User: My target is a response regulator from Gammaproteobacteria, possibly just one domain of it.

Target sequence: MLKIVYIEDSRRPERNTDFKKIIKELAFDGTFEFCDSTEVNVISSIQADGVICHSGMDGYNVIKHFAKKYRWPLLAYSGSVETTPYLRPTGTQGRMFTVDSKYFEDVLPDFLKRCEDFRSDCS

Starting nanobody: QWQLVESGGGLVQAGGSLRLSCTASGFTIVNFNMGWYRQTAGNEREWVAFIYFNDIAFYADSVKGRFTISRDNAKNTVYLQMNSLKPEDTAVYYCAARRIGSTERSWGQGTPVTVSS

Where does the nanobody sit?

Reply: It covers a largely helical site where the target's acidic E25, E105, D106 and D110 lie among L26, A27, F28, P85, Y86 and P109. All structures and binding effects here are computed, with no experimental test. Numbering runs sequentially along each chain, without an antibody scheme.

User: What do Y52I and I56M do in the binder's CDR2?

Reply: Both original residues rest on target P109, and I56 also meets target D110. The mutant is predicted to bind worse, so the starting design remains the parent, the design each mutant builds on. No reliable pose emerges, but isoleucine may cover the proline less well than an aromatic ring does.

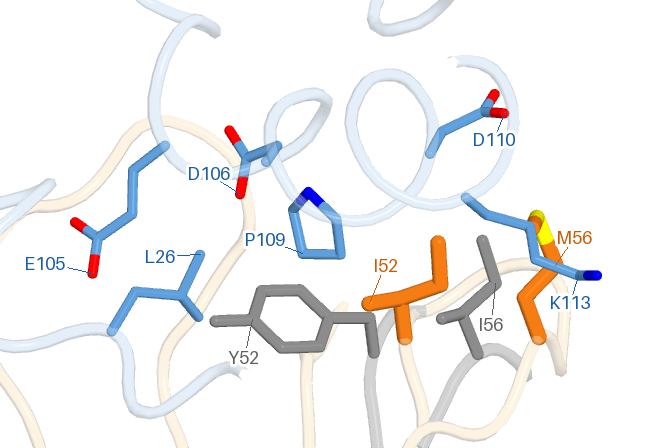
Y52I and I56M are shown with target P109 and D110, with old side chains gray, new ones orange and target residues blue. These views use one predicted model apiece and draw its polar contacts as dashes; the text counts only contacts that most of the models share.

User: What about V30S, Y52R, F58M and R99E?

Reply: Binder V30 and R99 have no steady contacts, Y52 touches target P109, and F58 lies against target L26, F28, P109 and L112. Predicted affinity falls. The mutant's placement is uncertain, though removing two rings from a nonpolar patch is a plausible cost.

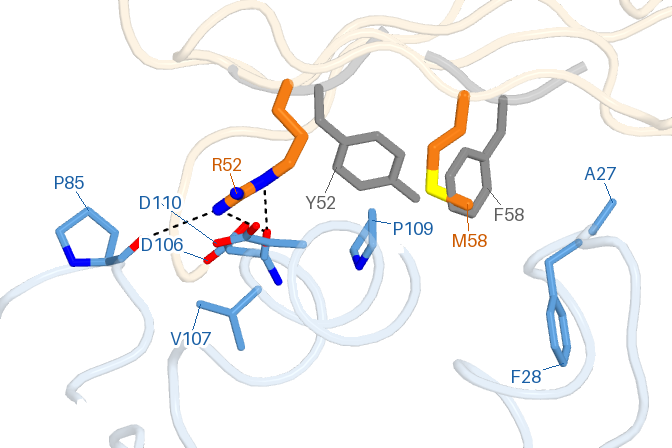
Y52R and F58M appear with target F28, D106 and P109.

User: And I56K with R105K?

Reply: Binder I56 contacts target P109 and D110, while R105 in CDR3 forms salt bridges with target E25 and E105. This mutant ranks lower. It has no dependable pose; since position 105 keeps its charge, one suspect is the lysine replacing a compact hydrophobic group at 56.

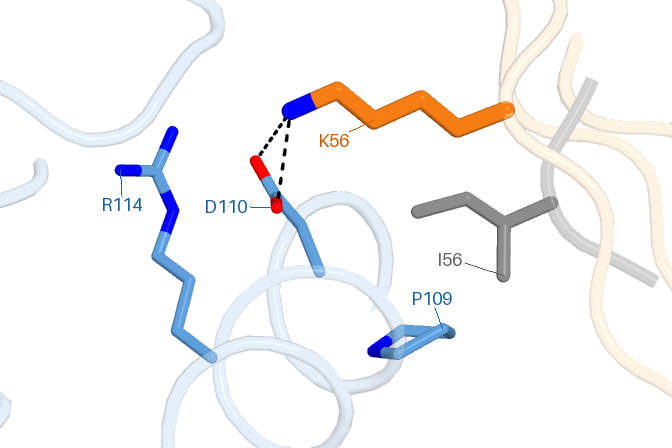
I56K is drawn with target P109, D110 and R114.

User: How do Y52W and F58K fare?

Reply: Binder Y52 and F58 share target P109, with F58 also reaching target L26, F28 and L112. The modelled interface improves, and this mutant becomes the parent. W52 spreads across target L26, D106 and P109 and hydrogen bonds to the backbone of target E105, whereas K58 only grazes target L26. The broad indole and its NH donor probably explain the gain, although neither substitution is tested alone.

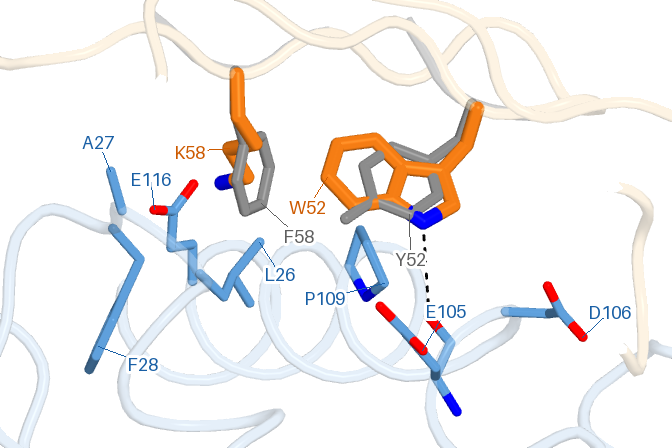
Y52W and F58K are shown among target L26, F28, E105, D106 and P109.

User: What happens with F53N and R105E?

Reply: Binder F53 nestles against target P85, Y86 and D106, and R105 pairs with target E25 and E105. The predicted effect is strongly negative. New contacts cannot be assigned, but asparagine would offer less packing surface, and glutamate could repel the target's acids.

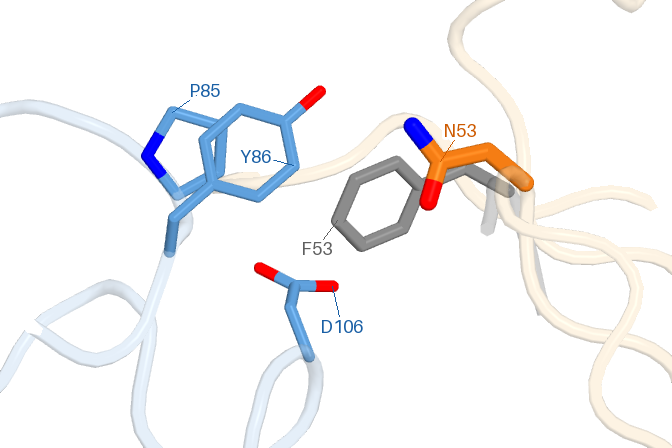
F53N is laid onto the parent's pose beside target P85, Y86 and D106.

User: What about V30I, R99E, S102K and T103K?

Reply: Of these binder residues, only S102 contacts the target, brushing its E105. Predicted affinity rises, and all four substitutions pass into the parent. Binder K103 forms a salt bridge with target D18, and framework W47 adds packing against target L26. The other three new residues make no lasting contact, so the added charge pair is a likely contributor, though it is not isolated.

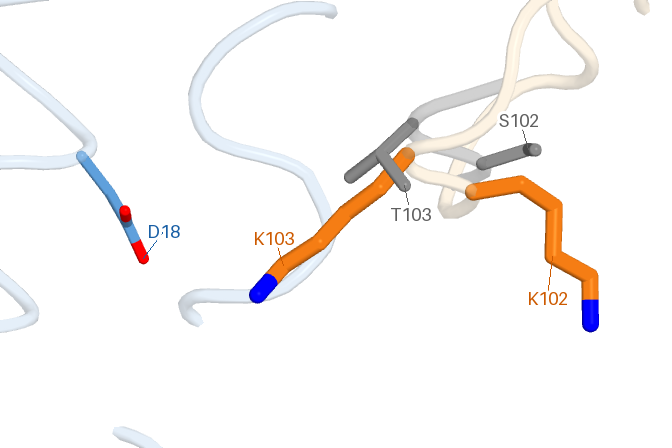
S102K and T103K appear with target D18.

User: And F53P, N54T, K58R and R105L?

Reply: Binder F53 covers target P85, Y86 and D106, N54 skims target D110, K58 leans on target F28, and R105 bridges target E25 and E105. The mutant ranks far lower and lacks a credible pose. Proline may both remove aromatic packing and distort CDR2, but four changes obscure the cause.

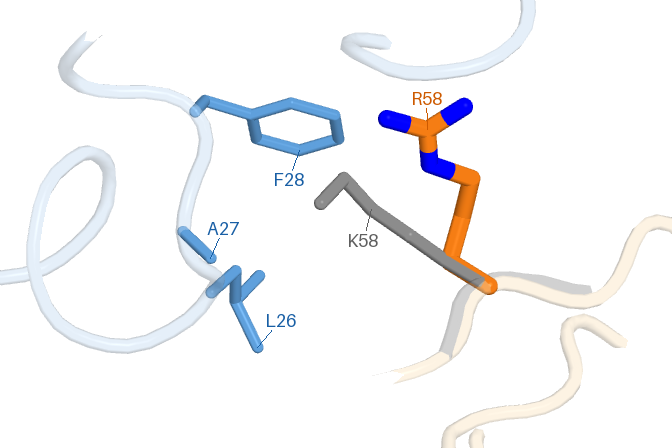
K58R is overlaid on the parent's pose near target L26, A27 and F28.

User: What do N54K and K58V do?

Reply: Binder N54 lightly contacts target D110, and K58 rests against target F28. The modelled interface deteriorates sharply, leaving the placement unresolved. A lysine near an aspartate looks attractive, so the contacts do not readily explain this. Perhaps asparagine supports the loop's turn, or valine is too short to reach the target.

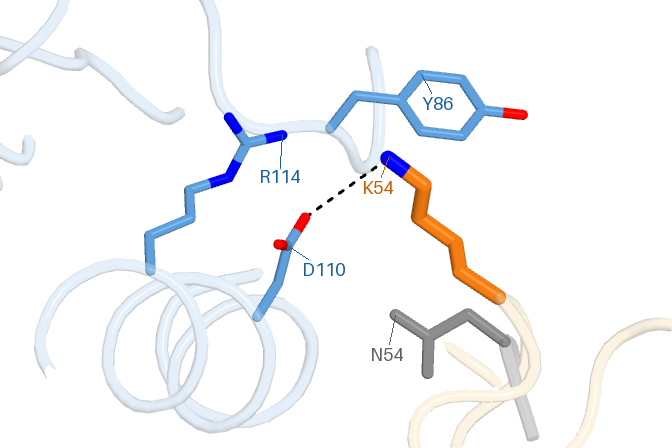
N54K is shown with target Y86, D110 and R114.

User: How about F53Y with N54D?

Reply: Binder F53 sits on target P85, Y86 and D106, with N54 just reaching target D110. This mutant is predicted to bind much worse. Its geometry is uncertain, but the added hydroxyl may fit poorly, and aspartate would bring negative charge toward target D110.

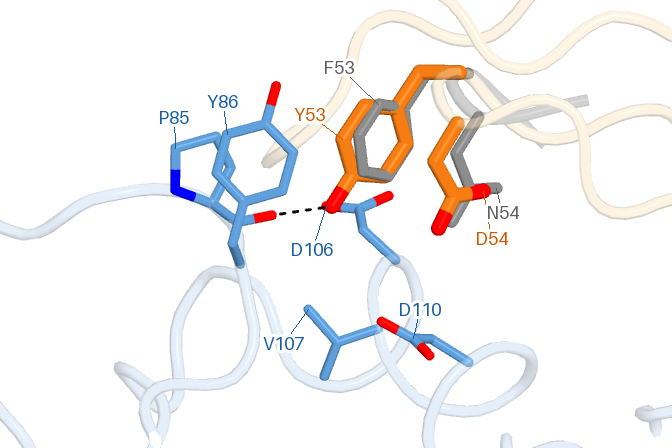
F53Y and N54D are drawn with target P85, Y86, D106 and D110.

User: And I56N with R105E?

Reply: Binder I56 lies over target P109 and D110, while R105 pairs with target E25 and E105. Predicted affinity falls steeply. Without a trustworthy pose, lost hydrophobic cover on the proline and repulsion between glutamates are only possible explanations.

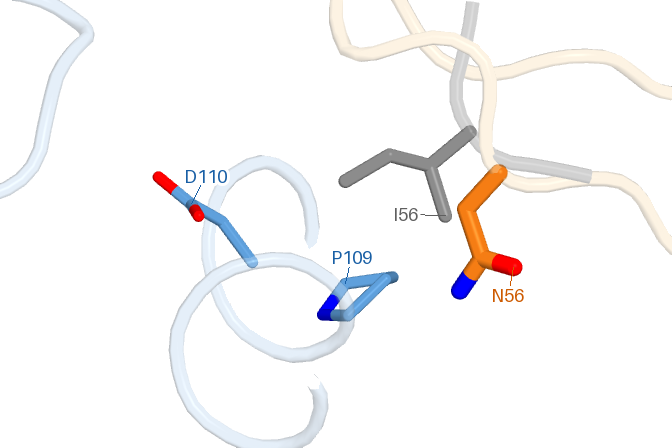
I56N appears beside target P109 and D110.

User: What comes of W52M and R98H?

Reply: In this parent, W52 contacts target L26, F28, D106 and P109 and bonds to the backbone of target E105. Binder R98 forms salt bridges with target E105 and D106. The mutant ranks far lower, with no settled pose. Methionine cannot donate the indole's hydrogen bond, and histidine is shorter than arginine and mostly neutral, so either could be costly.

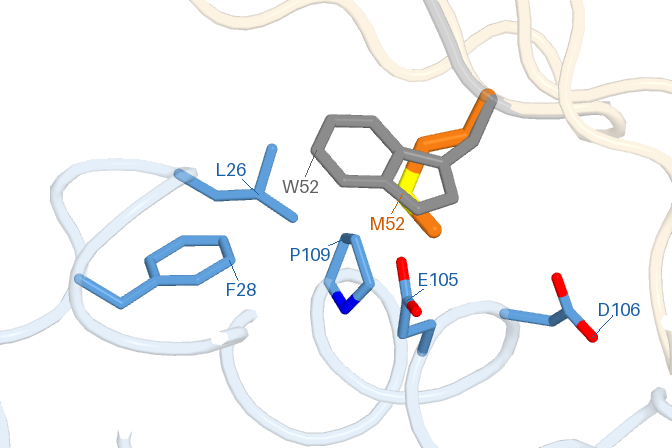
W52M is placed on the parent's pose with target L26, F28, E105, D106 and P109.

User: What about T28N and R105L?

Reply: Binder T28 in CDR1 has no stable contact, while R105 makes its salt bridges to target E25 and E105. The predicted effect is positive, and both substitutions join the parent. Neither new residue steadily touches the target, so the contacts leave the gain unexplained. Those salt bridges appear dispensable, which suggests that the earlier mutant containing R105L suffers from its other changes.

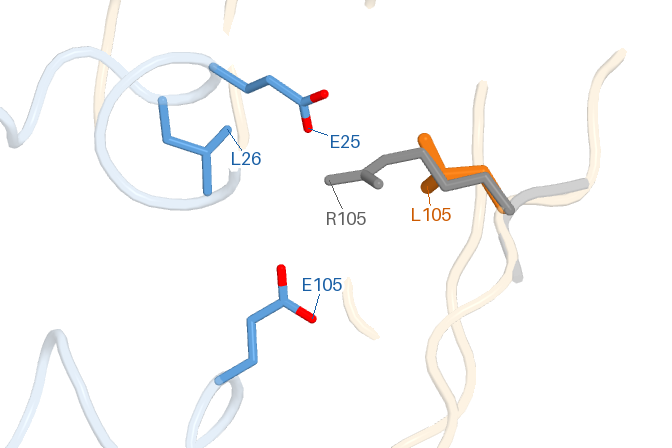
R105L is shown with target E25, L26 and E105.

User: How do N54H and G101W fare?

Reply: Binder N54 grazes target D110, and the backbone of G101 hydrogen bonds to target D106. Predicted affinity falls a long way. No clear pose results, but tryptophan may crowd a spot where glycine lets CDR3 approach closely.

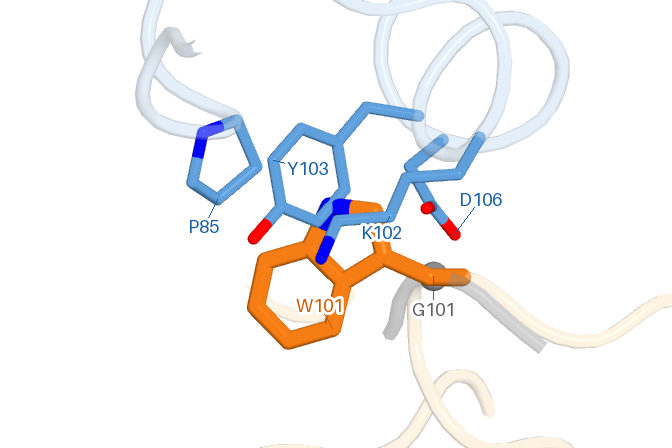
G101W is laid onto the parent's pose among target P85, K102, Y103 and D106.

User: And N54D with I100T?

Reply: Binder N54 is at the edge of target D110, while I100 fits against target P85, Y103 and D106. The modelled interface deteriorates severely, and new contacts cannot be read. Threonine would provide less nonpolar surface, and the aspartate may again face repulsion.

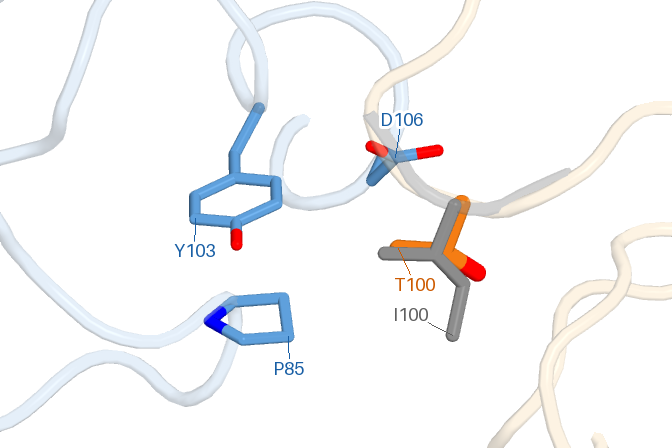
I100T is overlaid on the parent's pose with target P85, Y103 and D106.

User: What do I56W and G101E do?

Reply: Binder I56 touches target P109 and D110, and G101 makes its backbone bond to target D106. The mutant is predicted to bind far worse and cannot be placed reliably. Tryptophan may be too bulky here, while glutamate would add both a side chain and a like charge near that aspartate.

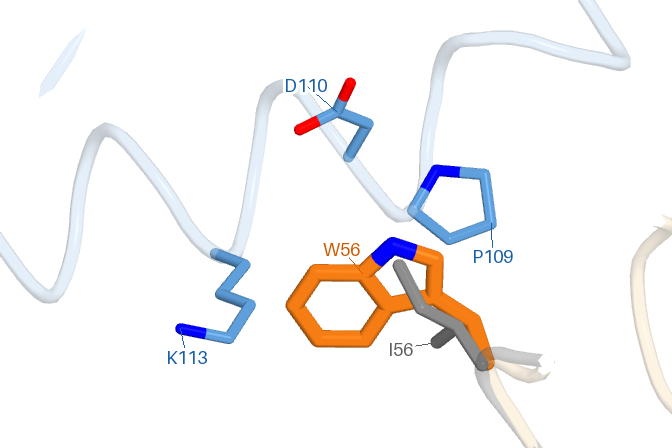
I56W is set on the parent's pose near target P109, D110 and K113.

User: What about F53P, N54T, K58M and K102L?

Reply: Binder F53 meets target P85, Y86 and D106, and N54 brushes target D110. Binder K58 now lies along target A27 and F28 and hydrogen bonds to the A27 backbone, while binder K102 skims the target's K102 and E105. The predicted effect is strongly negative, so the parent stays. The pose is unresolved, but losing the ring at 53 and the donor at 58 could both matter.

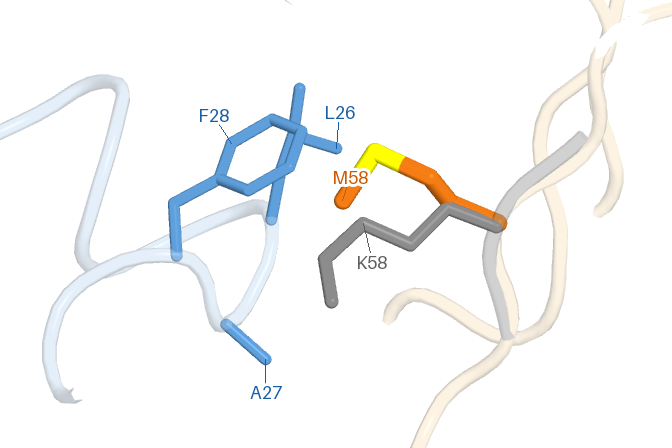
K58M is laid onto the parent's pose beside target L26, A27 and F28.

User: Which design ranks highest overall?

Reply: The one carrying T28N, V30I, Y52W, F58K, R99E, S102K, T103K and R105L. It ranks far higher than the start, and its predicted interface is moderately confident.

Final sequence: QWQLVESGGGLVQAGGSLRLSCTASGFNIINFNMGWYRQTAGNEREWVAFIWFNDIAKYADSVKGRFTISRDNAKNTVYLQMNSLKPEDTAVYYCAAREIGKKELSWGQGTPVTVSS

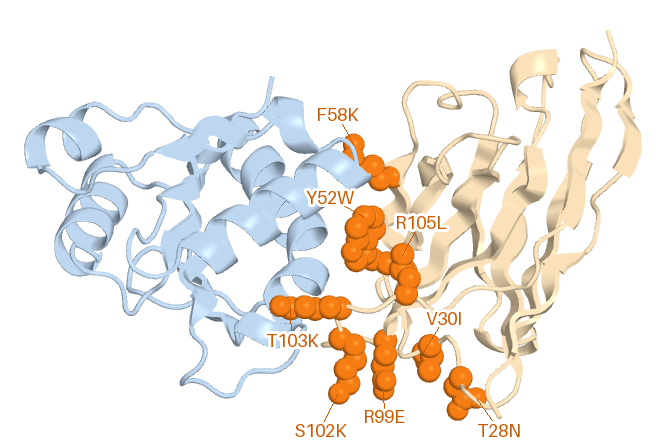
The whole final complex shows the target in pale blue and the binder in pale orange, with side chains that differ from the start as orange spheres.

User: What does this target want from a binder?

Reply: The predictions favor a hydrophobic CDR2 face: tryptophan at 52 over target L26 and P109, phenylalanine at 53 on target P85 and Y86, and isoleucine at 56 on target P109. Beside it, binder W47 and K58 cover target L26 to F28. Binder I100 adds nonpolar packing, N33 and the G101 backbone hydrogen bond to target D106, and positive side chains at 98 and 103 pair with target E105 and D18, respectively. Binder position 105 needs no salt bridge.

The predictions disfavor losing the rings at binder 52 and 53, replacing N54 or I56, enlarging G101, and placing acids near the target's acids. Because every mutant combines substitutions, each of these preferences remains an inference.